Interviewer: The target is a bacterial MaoC-like domain-containing protein: MTDAAIVGRQYQCVVVDDLKRTQIVQYAGASGDYNPLHTDERYAVEVAKSPSVFAHGMLTAGMTAHGLRTLFGAAPVLRFGGRFLDKVWPGDSLTLTATVAGTQDQGDRHVVTLDLVTTNQRGRAVYKGSADLVLDPPTS

The starting design is a 72-residue minibinder: MEIYEVPVRFRAASGKVRTVYVYTDNKEDYADVLGLDFRIVSVIWMRKEDGDDALQEFLDYFERIIKRVLGD

Modelled complex:
């Protein structure tokens, strides 16, 4: 099915289920971001007064980008970004919803702009963004 | 709104060090991924810029990391 470029069409995928503290630690090691808000439970709770450690914002952005890869494969990405709207906690499950916001032909390429929202298991947005992908044009 | 350009250096699958640019509205954002001094709290845009596929290589790098994280 090649109707991915119809404005308003939505795609969804789960990008993480039951996020583990060990996954946050593994991301800290991979990224080099050892901010104690993400890695040190005692610091997060006792000093920062947070309920627990929480995921790096860039881990959430990375899981959102992974979701795009799951939905659209190797499609070239011309632009990607967004904003962190809420913390992501251990135990959270996150779902990416990508909505076609517009399309444009750029020479031989069909460029699709997607609005991105990553929501937790309670339906709250934790990340909101946008991406431009090169997709196959719709069949007519 | 003031937009700040933050270079993000990473090691691509080829072994080469590449740069992608993050555009943020937070002047305190910065990155030195290779130097372990890395803090980005806002991400406005990363886009394909002149001369190559650095954004695509960065997203491939990111995917490798995330798959390892999620595969546990």
């Amino acid at each position: 099915m090649t109707d991915a470029a119809i404005v308003g069409r939505q795609y969804q995928c789960v990008v993480v289920d039951d996020l583990k503290r060990t996954q946050i630690v593994q991301y800290a090691g991979a990224s080099g971001d050892y901010n104690p808000l993400h890695t040190d439970e005692r610091y997060a709770v006792e000093v920062a007064k947070s309920p627990s450690v929480f995921a790096h914002g860039m881990l959430t952005a990375g899981m959102t980008a992974h979701g795009l890869r799951t939905l659209f494969g190797a499609a070239p990405v011309l632009r990607f970004g967004g904003r962190f709207l809420d913390k992501v906690w251990p135990g959270d499950s996150l779902t990416l919803t990508a909505t076609v916001a517009g399309t444009q032909d750029q020479g031989d390429r069909h460029v699709v702009t997607l609005d991105l929202v990553t929501t937790n298991q309670r339906g709250r947005a934790v990340y909101k963004g946008s991406a431009d992908l090169v997709l196959d044009p719709p069949t007519s | 709104m003031e937009i700040y350009e933050v270079p993000v250096r990473f090691r691509a699958a080829s072994g080469k060090v590449r740069t992608v640019y993050v555009y943020t509205d937070n002047k305190e954002d910065y990155a030195d991924v290779l130097g372990l001094d890395f803090r980005i709290v806002s991400v406005i845009w990363m886009r394909k810029e002149d001369g190559d596929d650095a954004l695509q290589e960065f997203l491939d790098y990111f995917e490798r990391i995330i798959k390892r994280v999620l595969g546990d």

How does it sit?

Designer: Every structure here is predicted, and every outcome rests on a model's rating of the interface, not on measurement. The binder's third strand pairs with a target strand through backbone hydrogen bonds to G82 and F80. Its helix lays F62, I65, I66, V69 and L70 against a mostly helical target surface.

Interviewer: What does S42M do? That strand serine only grazes target F84.

Designer: It is predicted to be harmless. Methionine rests on target M58 and makes a backbone bond to G82, but binder K48 loses its bond to target L78, perhaps cancelling any gain. The start remains the running best.

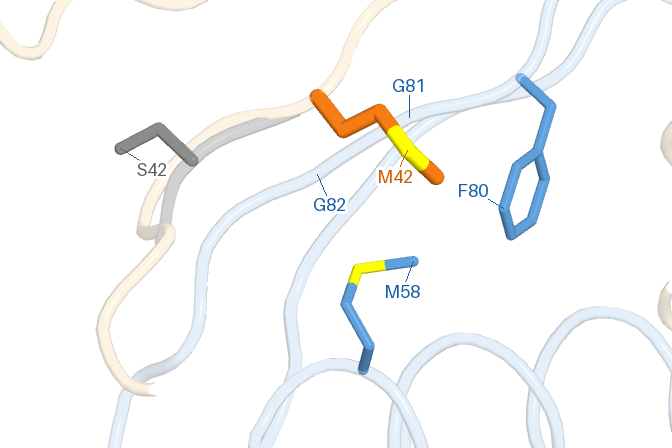
S42M near target M58 and G82, old binder overlaid on the new pose, with the old side chain gray, the new orange and target residues blue. Each close-up shows one of several predicted models, with close polar atoms joined by dashes; only those that persist from model to model count as bonds in the text.

Interviewer: And I40V+V41G, where a loop enters that strand? Both residues scarcely reach target F84.

Designer: This candidate comes out far ahead in the prediction and becomes the running best. V40 meets target L85 and D86, while the G41 backbone hydrogen-bonds to target R83 and F84. Losing a side chain may let the strands draw closer, though the swaps are not separated here.

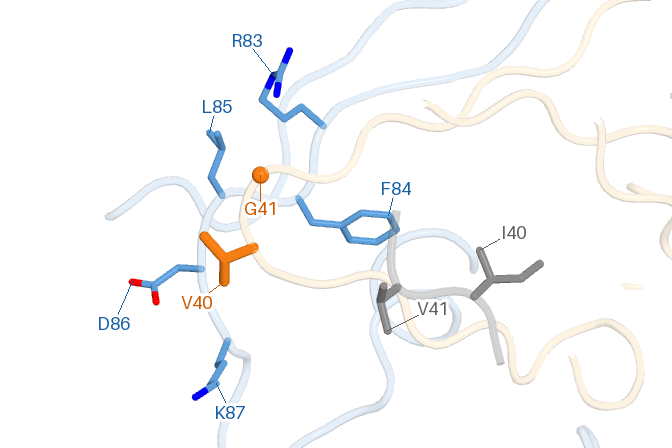
I40V+V41G beside target R83 through K87, old binder overlaid on the new pose.

Interviewer: On the binder helix, R68 brushes target Q26. What about R68H?

Designer: It comes out level in the prediction and is not kept. Histidine lies against Q26 and hydrogen-bonds to it, with no evident benefit.

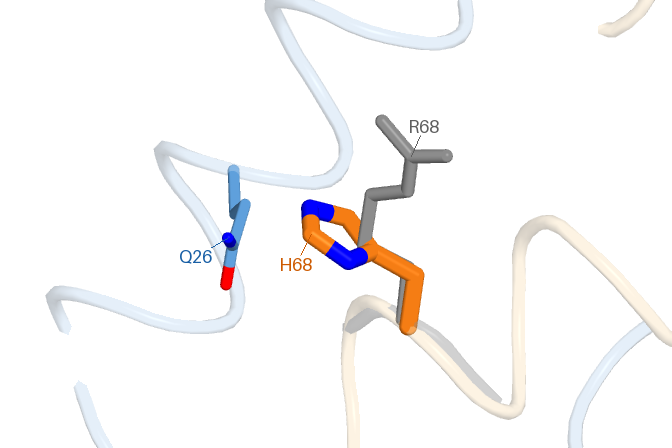
R68H beside target Q26.

Interviewer: Q56N shortens a helix residue that hydrogen-bonds to the backbone of target V77. Does that matter?

Designer: The swap is predicted to be harmless, and the running best stands. Asparagine keeps the bond and also rests on V77, so either amide seems to serve.

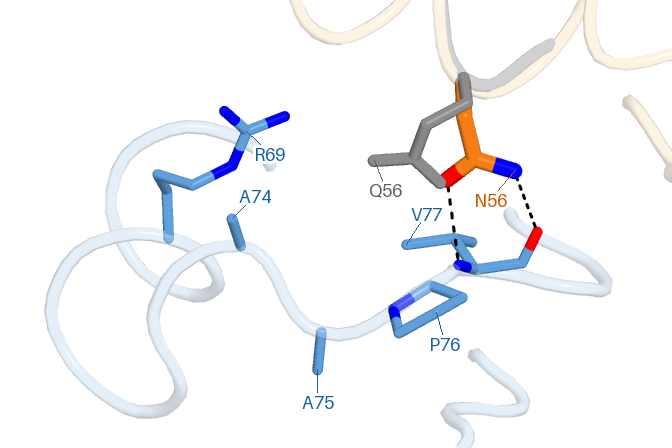
Q56N with target R69 and A74 through V77.

Interviewer: How about D37Q+F62R? Loop residue D37 skims target N35, while F62 on the helix covers target M58, A61 and G62.

Designer: The pair comes out behind in the prediction. Q37 hydrogen-bonds to target D33 and N35, but R62 retains only target G62. Putting a charge where a ring covered a nonpolar patch probably outweighs the new bonds.

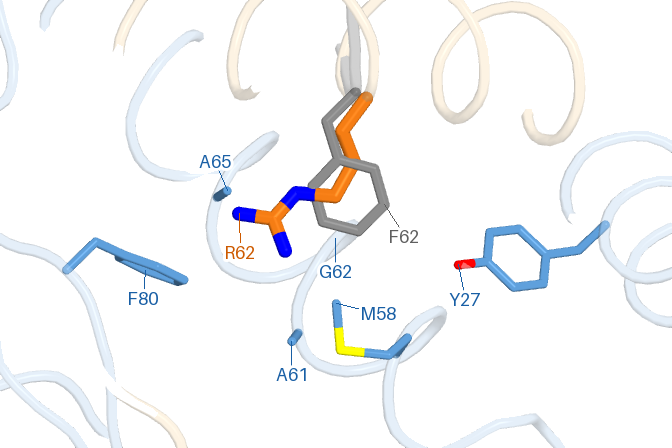
F62R among target Y27, M58, A61 and G62.

Interviewer: Binder G41 bonds through its backbone to target R83 and F84. What happens with G41W?

Designer: It is predicted to be very harmful. Tryptophan hardly reaches F84, those bonds vanish, and binder S42 also loses its backbone bond to F84. A salt bridge from binder D25 to target R83 does not compensate. Since valine also made little contact here, close pairing seems to need glycine's small size.

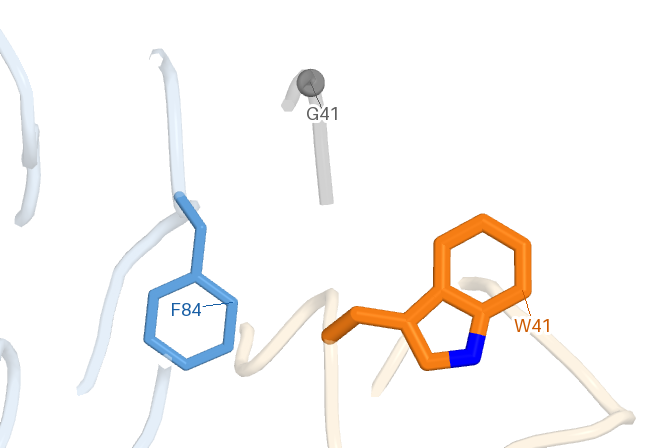
G41W near target F84, old binder overlaid on the new pose.

Interviewer: What of D32K+D60P? Loop residue D32 grazes target S31, and helix residue D60 forms a salt bridge with target R69.

Designer: In the prediction, this candidate falls behind. K32 stays at the margin and P60 gives up the salt bridge. That loss, or proline's tendency to disturb helices, is a plausible cause.

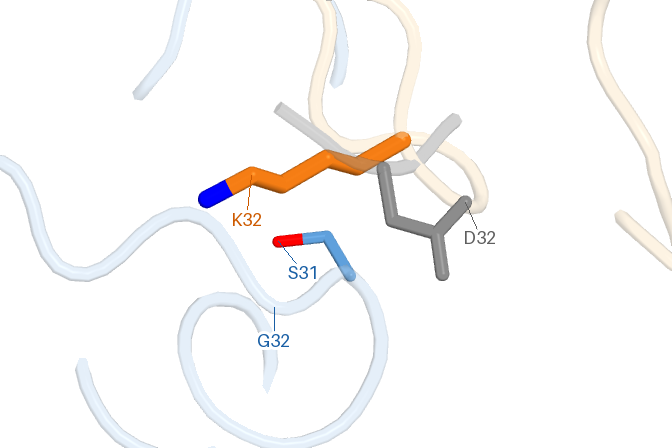
D32K beside target S31 and G32.

Interviewer: I65Y+L70S alters the helix where I65 meets target Y27 and A30, and L70 meets target V16, M63 and H66. How does it fare?

Designer: It comes out far behind in the prediction. Y65 keeps its packing and adds hydrogen bonds to the target backbone, but S70 has no lasting contact, and binder L34 and I66 lose hold of target Y27. Removing leucine's nonpolar bulk may be the cost, though tyrosine could also displace its neighbours.

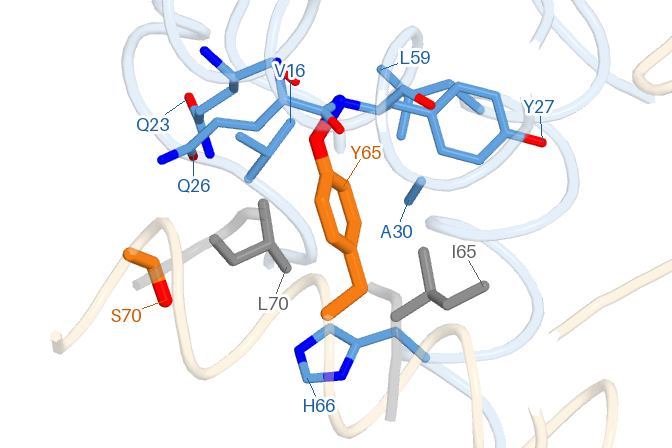
I65Y+L70S with target V16, Q23, Y27, A30 and H66.

Interviewer: And G35R, at a loop glycine just within reach of target S31 and D33?

Designer: That is predicted to be harmless, and is not carried forward. Arginine lies along target S31, G32 and D33, so there appears to be room, but little reward for filling it.

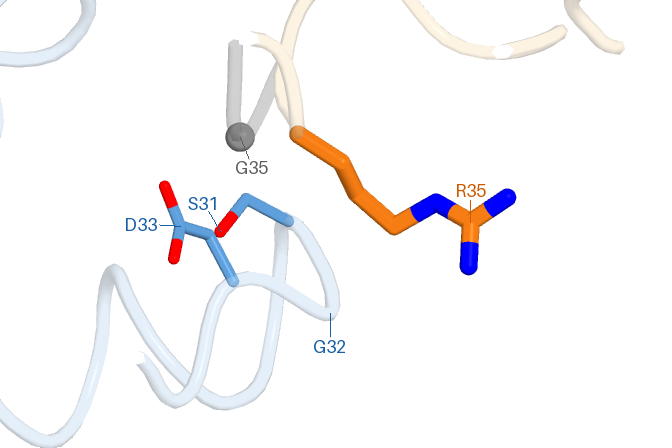
G35R beside target S31, G32 and D33.

Interviewer: On the helix, L55 rests on target V77 and L78, and D60 pairs with target R69. What does L55M+D60K do?

Designer: The combination is predicted to be harmful. M55 keeps those contacts and adds target R79, whereas K60 loses the salt bridge. A positive charge facing arginine is the likelier culprit.

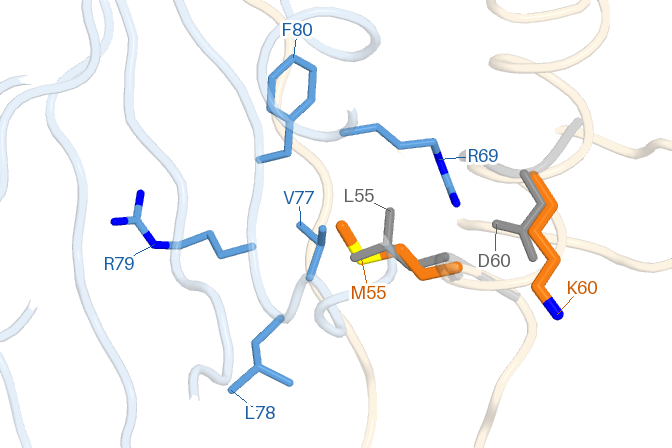
L55M+D60K with target R69 and V77 through F80.

Interviewer: Then D60E+I66S? It lengthens the partner of target R69 and replaces a helix isoleucine lodged among target Y27, G62, M63 and H66.

Designer: The prediction puts it far behind. E60 touches target R69, but the salt bridge passes to binder E63. S66 gains a backbone bond to target Q23, which binder V69 loses, and keeps only H66 of its former partners. Serine probably leaves that nonpolar site underfilled.

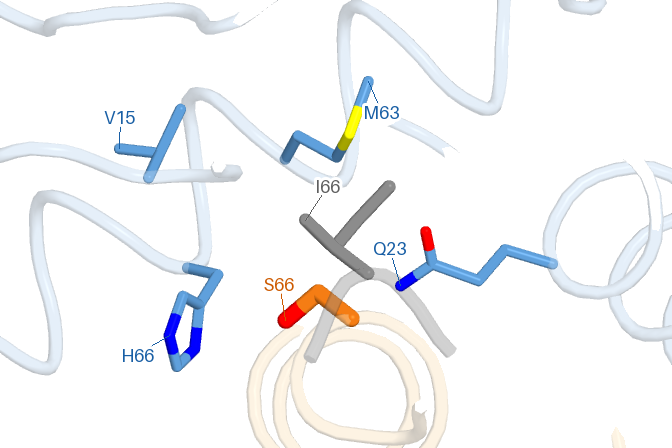
I66S near target Q23, M63 and H66, old binder overlaid on the new pose.

Interviewer: I44K+I66Y changes that same isoleucine, plus a strand residue that contacts target M58 and F84 and bonds to the G82 backbone. What follows?

Designer: Together they are predicted to be very harmful. K44 keeps the backbone bond but loses the packing, and Y66 loses target Y27. Lysine may suit the nonpolar surface poorly, and tyrosine may be too bulky. Either could be responsible.

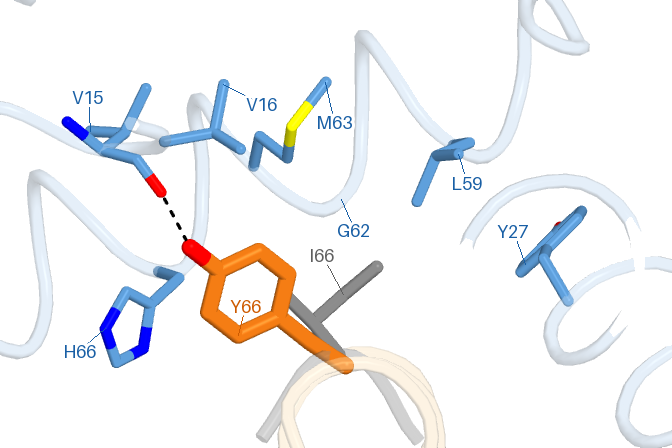
I66Y among target Y27, G62, M63 and H66.

Interviewer: What about L55K+I66F, replacing the leucine on target V77 and L78 and the isoleucine beside target Y27 and M63?

Designer: It lands far behind in the prediction. The model cannot place this binder reliably, so its contacts offer no explanation. An ill-placed charge or an oversized ring is only a guess.

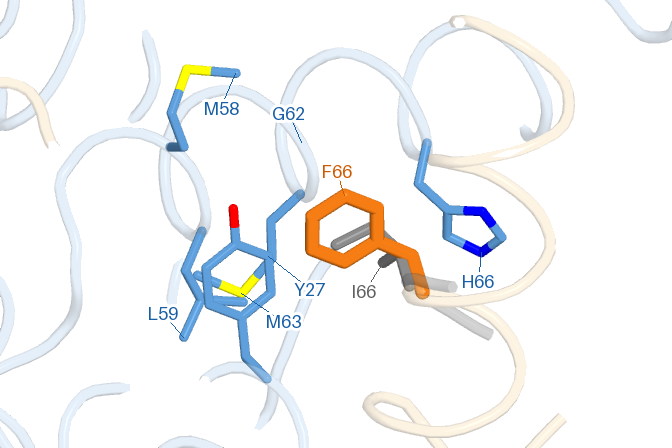
I66F with target Y27, G62, M63 and H66.

Interviewer: Strand residue M46 lies against target F80 and pairs with its backbone. How does M46N do?

Designer: This swap alone is predicted to be very harmful. Asparagine loses F80 and merely brushes target R79, while binder V40 comes away from target L85 and D86. The nonpolar side chain probably helps seat the whole strand.

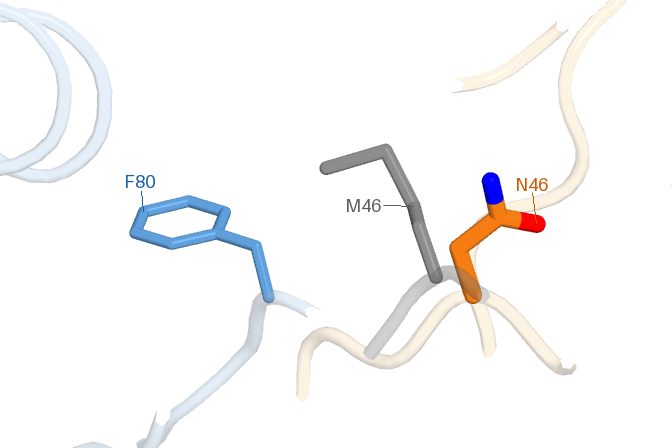
M46N beside target F80.

Interviewer: And F38P+V43S? Loop residue F38 sits on target M58 and F84, and strand residue V43 on target R83.

Designer: The candidate comes out ahead in the prediction, so both swaps join the running best. P38 keeps the same partners, while S43 makes only faint contact. Binder D37, V40 and W45 gain packing against target D33, K87 and S130, respectively. Proline may set the loop in a useful shape, but neither swap can take sole credit.

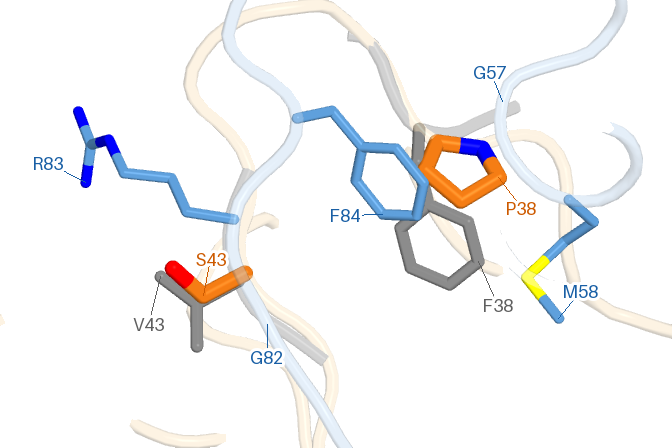
F38P+V43S with target M58, G82, R83 and F84.

Interviewer: L36F+R68V changes a loop leucine on target M58 and the helix arginine grazing target Q26. Any effect?

Designer: It is predicted to be harmless, leaving the running best unchanged. Both positions keep much the same contacts, suggesting some tolerance, although binder F62 loses target A61.

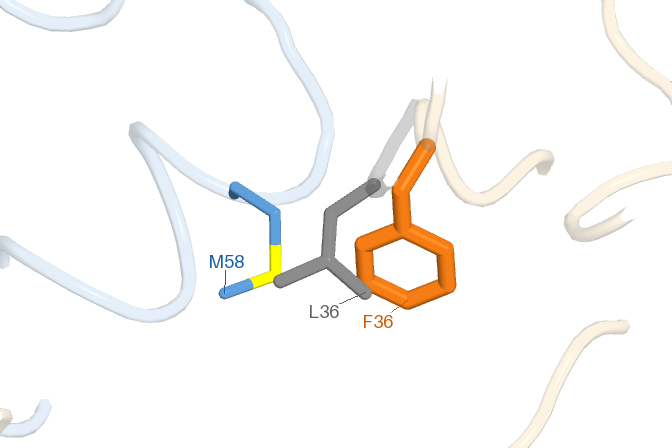
L36F beside target M58.

Interviewer: What about V33S, at a loop valine that hardly meets target S31?

Designer: It is predicted to be helpful and enters the running best. Serine only skims target G32, so the contacts do not explain the gain.

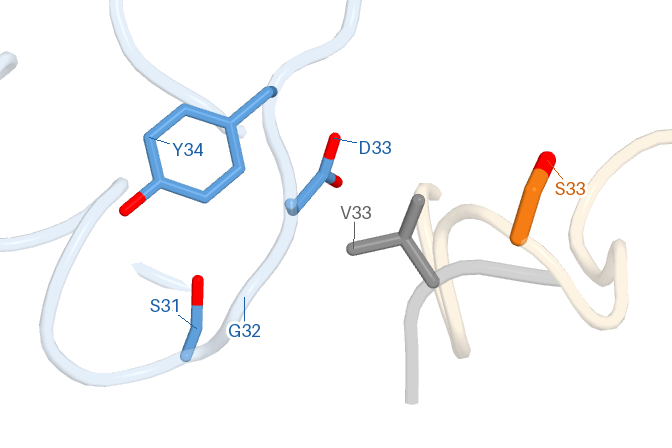
V33S near target S31 through Y34.

Interviewer: And L34H+K48S? Both are in loops, L34 against target N35, and K48 against target L78 with a backbone bond.

Designer: The prediction has it level, so it is not kept. H34 adds a hydrogen bond to the backbone of target N35, and S48 preserves the L78 contacts, which apparently do not require lysine. Binder W45 loses its packing on target R79, F80 and G81 without evident net cost.

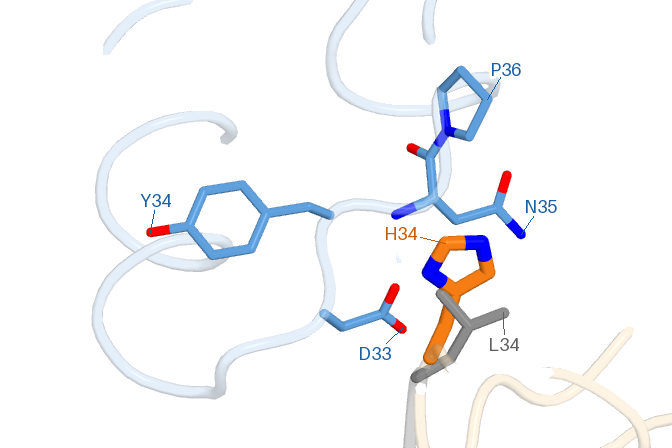
L34H near target D33 through P36.

Interviewer: Which design is best overall?

Designer: The one carrying V33S+F38P+I40V+V41G+V43S, which comes out far ahead of the start in the prediction, with a confidently modelled interface: MEIYEVPVRFRAASGKVRTVYVYTDNKEDYADSLGLDPRVGSSIWMRKEDGDDALQEFLDYFERIIKRVLGD

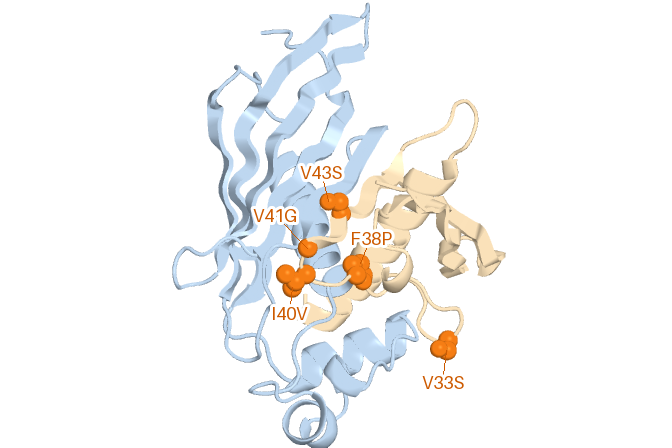
The final complex, target pale blue and binder pale orange, with side chains that differ from the start as orange spheres.

Interviewer: So what does this target want from a binder?

Designer: The predictions favor a strand paired closely with the target backbone from L78 to F84. The clearest evidence is for glycine at binder position 41 and nonpolar methionine at 46. Valine at 40 and isoleucine at 44 supply nonpolar packing, and the favored design also has serine at 33, and proline at 38 together with serine at 43.

On the binder helix, they favor an aromatic ring at 62, medium-sized nonpolar side chains at 66 and 70, and aspartate at 60 facing target R69, although all of that rests on paired swaps. They argue against bulk at 41, a small polar residue at 46, 66 or 70, rings at 66, charges on the nonpolar patches, and proline or lysine at 60. Extra contacts at the margins, such as binder positions 35 and 68, bring no predicted benefit.